# Side-chain swaps in a minibinder against DNA polymerase III subunit chi

The target is DNA polymerase III subunit chi from Methylococcus.

Target sequence: MTRVDFYLLPAGESLLSYACRLTEKAYRQGHTVFLVTDTDDEAAQLDDMLWTFRQGSFVPHRAVTGHTAAGPCPVAVGREPPVGFDDVMINLGSAVPEAFRRFRRVIELVGPDDAARALKREHFRHYRSEGLSPTMVDLEAEASPFRRVGYH

Starting binder sequence: MTEEDKAAVKAEVRKMFPALRKGKITMGGILQALRKKFPELDSLALKRAARQAMIEVNFEEKDR

The predicted pose of the binder on its target:
Amino acid sequence: MTRVDFYLLPAGESLLSYACRLTEKAYRQGHTVFLVTDTDDEAAQLDDMLWTFRQGSFVPHRAVTGHTAAGPCPVAVGREPPVGFDDVMINLGSAVPEAFRRFRRVIELVGPDDAARALKREHFRHYRSEGLSPTMVDLEAEASPFRRVGYH
Amino acid sequence: MTEEDKAAVKAEVRKMFPALRKGKITMGGILQALRKKFPELDSLALKRAARQAMIEVNFEEKDR
């Protein structure tokens, strides 16, 4: 059954930077990760960030712009989750992908501004209407299993 | 890209991968070094080959 968590980012935390660190932690724990963006340009930006966000980081990844399943990568970023990703979905986009139920875990990243919070409240209601019980994780108030402290 | 090109890219990645593991460079740093070494290769093809080479080198490191 899909588990849905909403991560409330603290003020000053970059959404994209946090997404890269969260992805690295999940990958190092043996998970596959799909990061959802609204546009191909945003996917390309996140793809580039995963190449450079931290010295010593090894996160093999690719951007997906179609249904081509060329070569397996444990991490991918794009607008629509392709077949073959069913573990962790990190949603950076403004919509909930219809394929979200394929995933064992969905993480919604919530920025600190009012517009981002309003949008993510709509996502929260959507998951509840689908019969799920999403949870809220305040990253400032609690240690997340993906929160960086020595990457453990 | 030819198989010879892929093998050459992998050899260069193998030389730089220890610096990556030591936290001295990024994956992007390796890619930029490869772009300088192989300026004739298509940029997207080189990026794909570099990614694959890093996966292979990382896996092989545990089989010494």

All structures and outcomes here come from computational prediction, and none is measured in an assay.

## Lys47→Ile

The starting binder is the first template, and swapping its Lys47 for isoleucine makes the modelled interaction much weaker. From helix 3, the lysine forms salt bridges with target Asp47 and Asp48 and lies against target Trp51. The variant has no reliable predicted pose, but isoleucine cannot pair with an acid, which probably contributes to the loss.

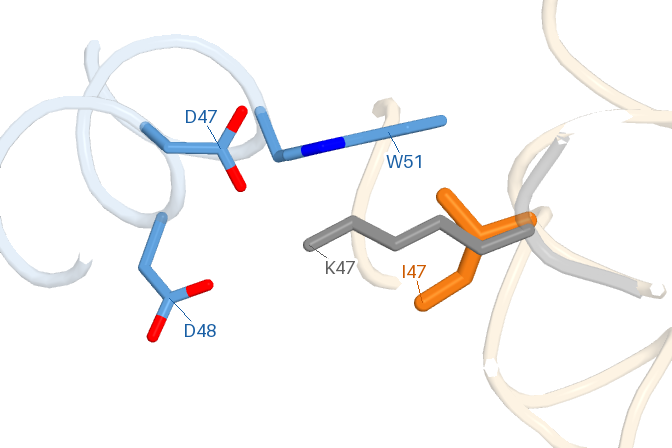
Lys47→Ile is laid onto the template's pose, with the old side chain gray, the new one orange, and target Asp47, Asp48 and Trp51 blue. These views use one predicted model apiece and draw its polar contacts as dashes; some don't hold up in repeat predictions, and the text doesn't count them.

## Asn58→Phe

With Asn58→Phe in binder helix 3, computed binding goes down. The asparagine rests against target Phe58. Two aromatic rings can pack well together, but this design cannot be placed with confidence, and the larger side chain may not fit.

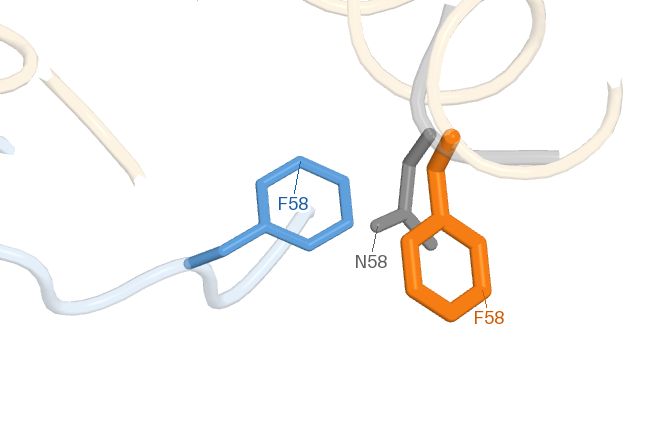
Asn58→Phe is overlaid on the template's pose beside target Phe58.

## Met54→Leu

The design carrying Met54→Leu, also in helix 3, scores far below the template. Methionine touches both Trp51 and Phe58 of the target, whereas the leucine's contacts are uncertain. Both are hydrophobic, so shape is the likely issue: a flexible, unbranched chain can settle against two rings in ways a shorter, forked one may not.

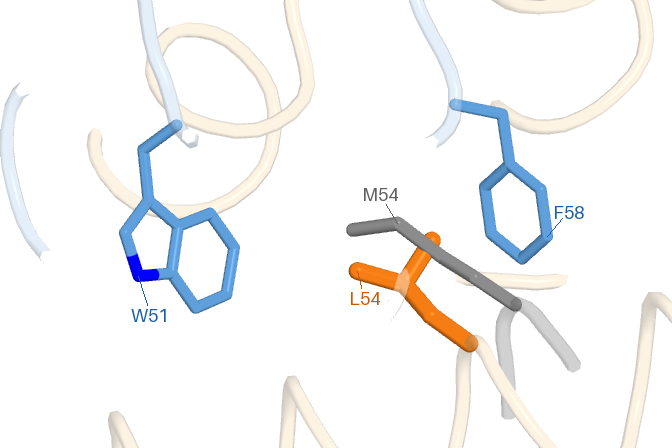
Met54→Leu is shown with target Trp51 and Phe58.

## Lys47→Ser

Serine in place of binder Lys47 sharply reduces predicted binding, and no dependable pose emerges. Although polar, serine is uncharged and probably too short to replace the lysine's contacts with target Asp47, Asp48 and Trp51. Polarity alone appears insufficient.

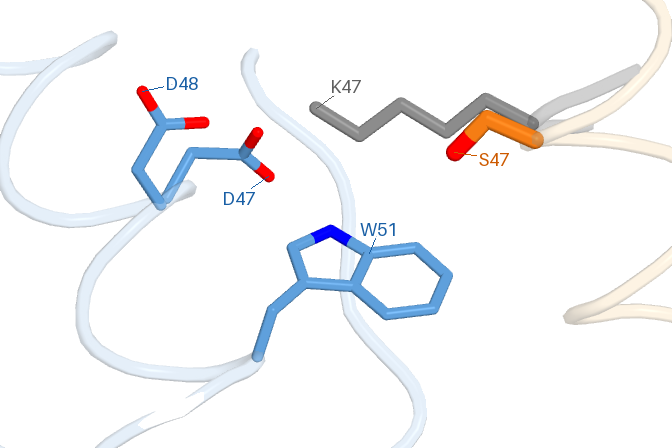
Lys47→Ser is laid onto the template's pose near target Asp47, Asp48 and Trp51.

## Lys47→Arg

The Lys47→Arg design scores below the template, though by less than the isoleucine and serine designs. Keeping a positive charge near target Asp47 and Asp48 may soften the loss. Arginine's broad, flat tip might fit less well beside target Trp51 than lysine does, but the pose is too uncertain to tell.

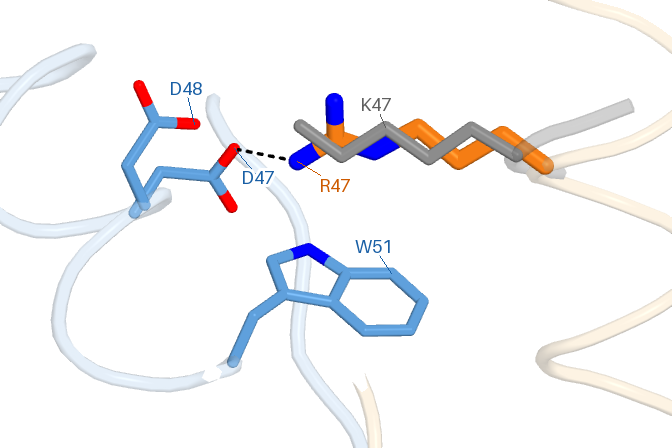
Lys47→Arg appears with target Asp47, Asp48 and Trp51.

## Phe59→Gln

Swapping Phe59 for glutamine, late in binder helix 3, makes the modelled interaction much stronger. Neither residue keeps a steady contact with the target, so contacts do not explain the gain. One possibility is that a polar, helix-friendly side chain suits this position better than a hydrophobic ring. This design becomes the template.

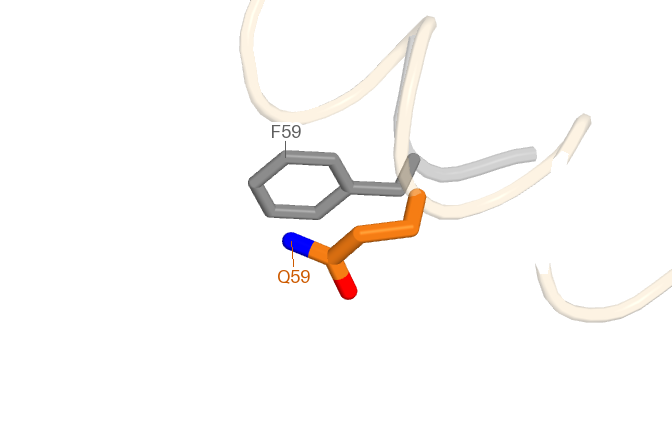
Phe59→Gln is shown with no target residue near enough to draw.

## Gly28→Ile

On the new template, Gly28→Ile in helix 2 is expected to hurt binding greatly. The glycine's backbone hydrogen-bonds to the backbone of target Trp51, which requires a close approach. A bulky, branched side chain plausibly blocks that approach, although the variant yields no trustworthy pose to confirm it.

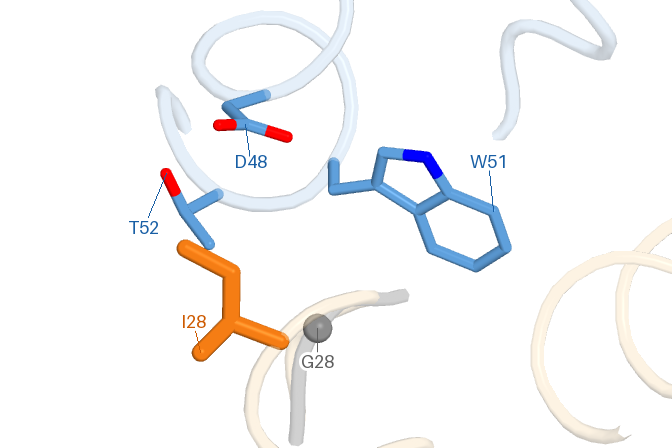
Gly28→Ile is superimposed on the template's pose by target Asp48, Trp51 and Thr52.

## Leu20→Met

Computed binding falls steeply when Leu20 in binder helix 1 becomes methionine. Leucine sits against target Gly56 and Phe58, while the methionine's placement is unresolved. The compact, branched leucine may match this target loop better than a longer, more mobile chain.

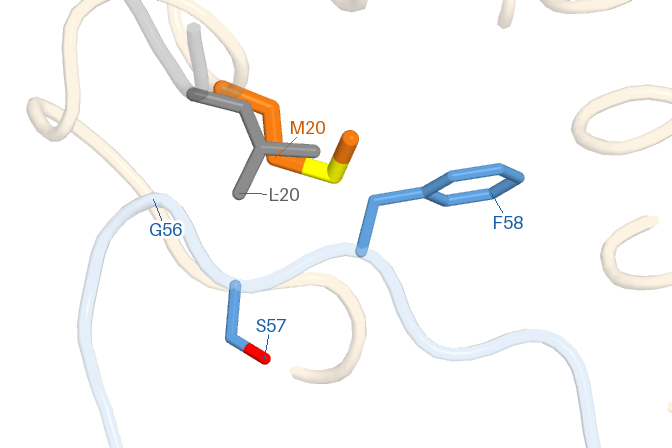
Leu20→Met is shown beside target Gly56, Ser57 and Phe58.

## Asn58→Thr

Putting threonine at binder position 58 makes the modelled interaction far weaker. Whether it keeps the asparagine's contact with target Phe58 is unknown, because the predicted complex is unreliable. Threonine branches right next to the backbone, which may disturb helix 3 or its fit against the ring.

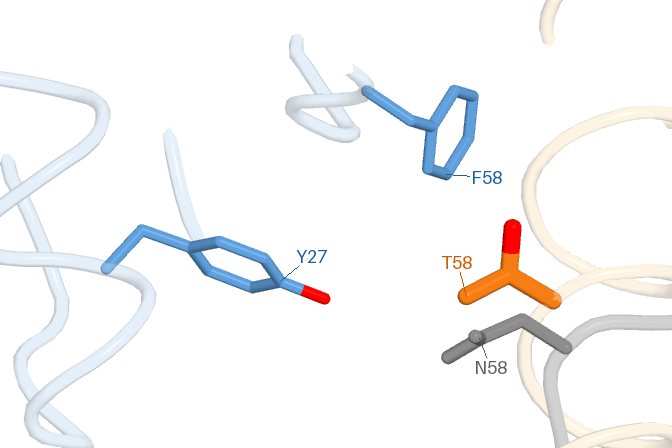
Asn58→Thr appears with target Tyr27 and Phe58.

## Met27→Ile

Met27→Ile, in binder helix 2, scores far below the template. Methionine reaches target Trp51, Ser57, Phe58 and Val59, and its backbone hydrogen-bonds to that of Trp51. Isoleucine keeps only the packing against the two aromatic residues, and the binder shifts.

Binder Leu20 loses its contact with target Gly56, binder Ile25 its backbone hydrogen bond to that glycine, and binder Thr26 its contact with target Thr52. In exchange, binder Arg51 gains a salt bridge to target Asp48, while binder Ile55 and Gln59 meet target Trp51 and Pro72, respectively. These gains do not compensate, suggesting that the long methionine seats the binder where the two backbones can pair.

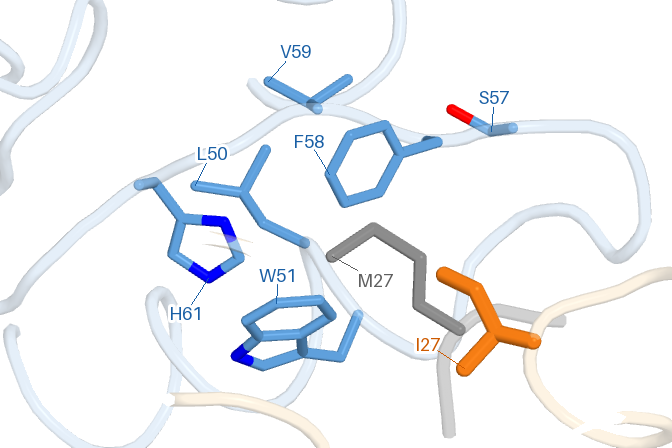
Met27→Ile is shown among target Leu50, Trp51, Ser57, Phe58, Val59 and His61.

## Asn58→Glu

Predicted binding is greatly reduced by glutamate in place of binder Asn58. Both side chains lie against target Phe58, so the contacts leave the result unexplained, though holding a charge beside a hydrophobic ring may be costly. With phenylalanine and threonine also behind, asparagine's particular combination of size, shape and neutrality seems preferred.

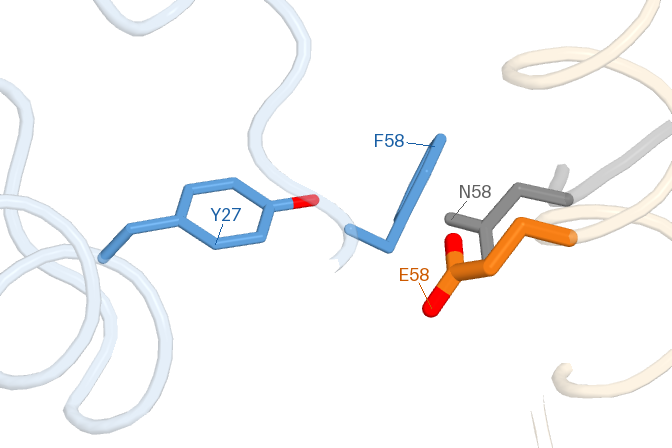
Asn58→Glu is drawn with target Tyr27 and Phe58.

## Ile55→Leu

The modelled interaction gets weaker with Ile55→Leu in binder helix 3. Leucine keeps the isoleucine's contact with target Pro60 and adds target Pro72, while binder Ile25 and Thr26 gain backbone hydrogen bonds to target Gln55. These changes do not account for the decline, a reminder that added contacts need not mean a better fit.

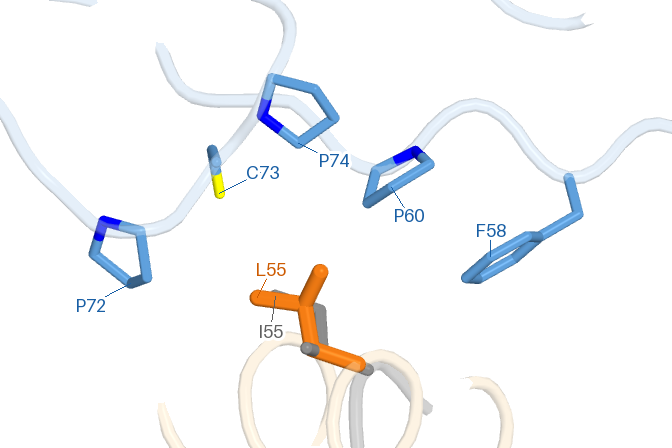
Ile55→Leu appears near target Phe58, Pro60, Pro72, Cys73 and Pro74.

## Arg51→Trp

Replacing Arg51 in binder helix 3 with tryptophan sends computed binding far down. In the template the arginine leans on target Cys73, but the variant has no well-defined position on the target. A large, rigid ring system may need more room than this site offers.

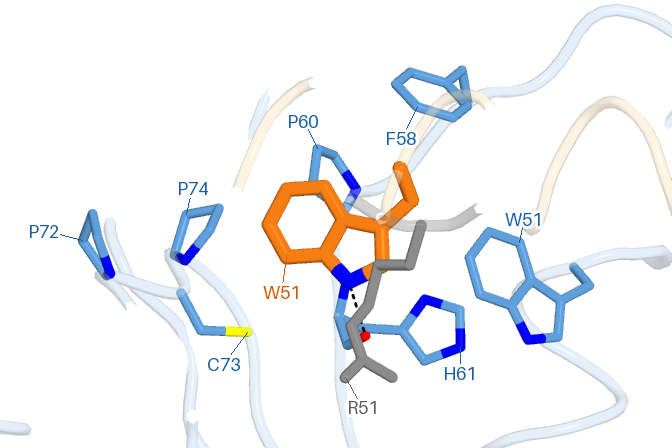
Arg51→Trp is shown with target residues including Trp51, Pro60, His61 and Cys73.

## Arg51→Val

With valine replacing binder Arg51, predicted binding is improved. The contact with target Cys73 gives way to packing against target Trp51 and Pro60. A small hydrophobic side chain seems to suit this nonpolar patch better than either charged arginine or bulky tryptophan. Elsewhere, binder Met27 loses touch with target Ser57, and binder Arg48 now lies near the like-charged target Arg62. The design, carrying Val51 and Gln59, becomes the template.

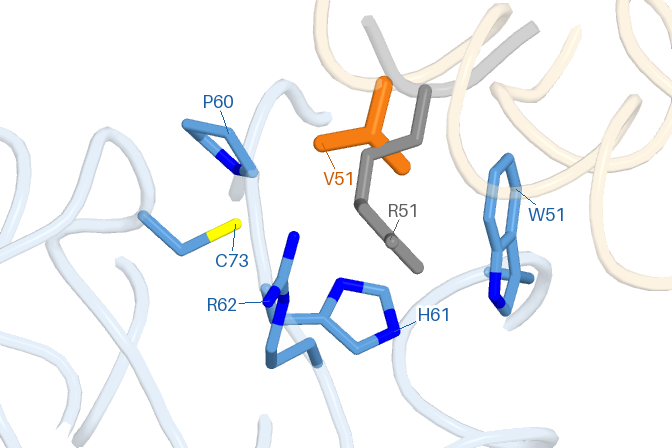
Arg51→Val is shown with target Trp51, Pro60, His61, Arg62 and Cys73.

## Arg48→Asp

The Arg48→Asp design, altered in helix 3, scores above this template. Binder Arg48 rests against target Arg62, bringing two positive charges together, whereas aspartate forms a salt bridge with it. Turning repulsion into attraction is the likely source of the gain. Asp48 joins Val51 and Gln59 in the template.

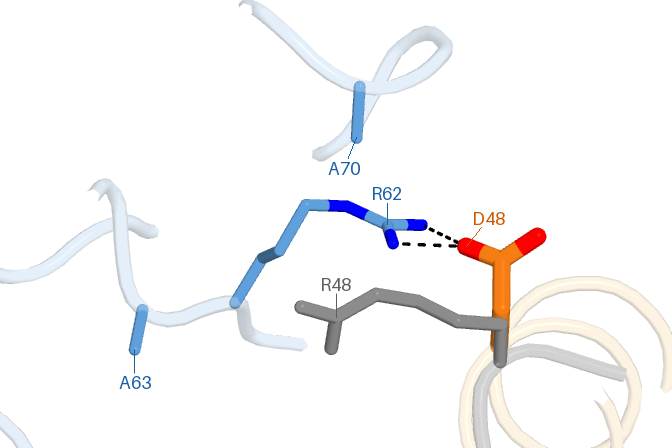
Arg48→Asp appears beside target Arg62, Ala63 and Ala70.

## Gly23→Leu

Gly23→Leu, in the loop between binder helices 1 and 2, is expected to hurt binding severely. The glycine only grazes target Gln55 and Gly56, and the variant's pose is uncertain, so contacts say little. Glycine can adopt backbone angles that are unfavorable for leucine, and the loop may depend on them.

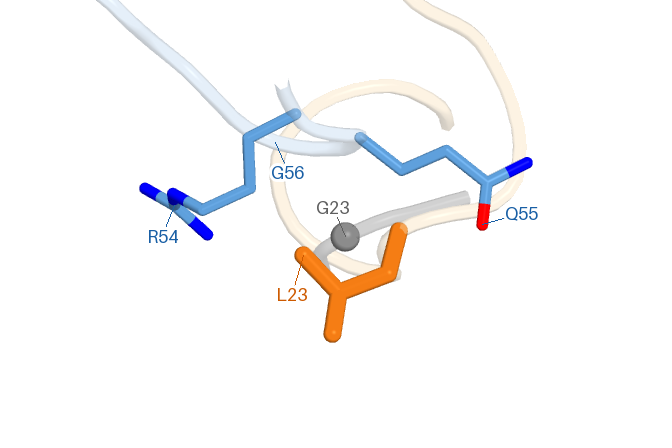
Gly23→Leu is drawn near target Arg54, Gln55 and Gly56.

## Lys47→Trp

Tryptophan at binder position 47 makes the modelled interaction much weaker. In this template, Lys47 pairs with target Asp47 and touches target Trp51. The variant cannot be positioned reliably, but the result fits the other uncharged swaps here: aromatic bulk apparently cannot stand in for a salt bridge.

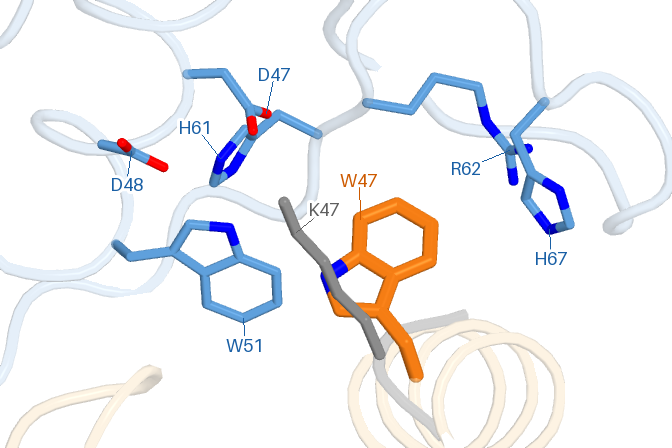
Lys47→Trp is shown with target residues including Asp47, Asp48, Trp51 and Arg62.

## What this target wants from a binder

The best design carries Arg48→Asp + Arg51→Val + Phe59→Gln. It scores far above the starting binder, and its interface is predicted with confidence.

Final binder sequence: MTEEDKAAVKAEVRKMFPALRKGKITMGGILQALRKKFPELDSLALKDAAVQAMIEVNQEEKDR

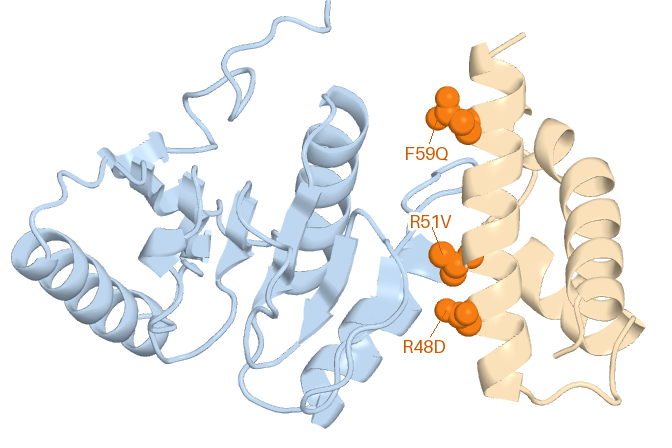
The whole final complex shows the target in pale blue and the binder in pale orange, with the side chains from Arg48→Asp + Arg51→Val + Phe59→Gln as orange spheres.

The predictions favor a closely fitted hydrophobic surface around target Trp51 and Phe58. Binder Met27 and Met54 each touch both residues, with binder Leu31 also against the tryptophan and binder Phe17, Leu20 and Asn58 against the phenylalanine. Shape appears to matter, since methionine at 27 and 54, leucine at 20 and isoleucine at 55, beside target Pro60, all outscore similar hydrophobic residues. Among those tried, small nonpolar valine is preferred at binder position 51 and neutral asparagine at 58.

Backbone hydrogen bonds join binder residues 25 to 28 with target Trp51, Gln55 and Gly56, and the predictions favor keeping glycine at binder positions 23 and 28. They also favor complementary charges, with binder Lys47 facing target Asp47 and binder Asp48 facing target Arg62. Glutamine is strongly preferred to phenylalanine at binder position 59, despite having no steady target contact.

In the binder, the predictions argue against losing the charge at 47, placing a positive charge at 48, adding bulk at either glycine, putting a large ring at 51, and treating hydrophobic side chains as interchangeable.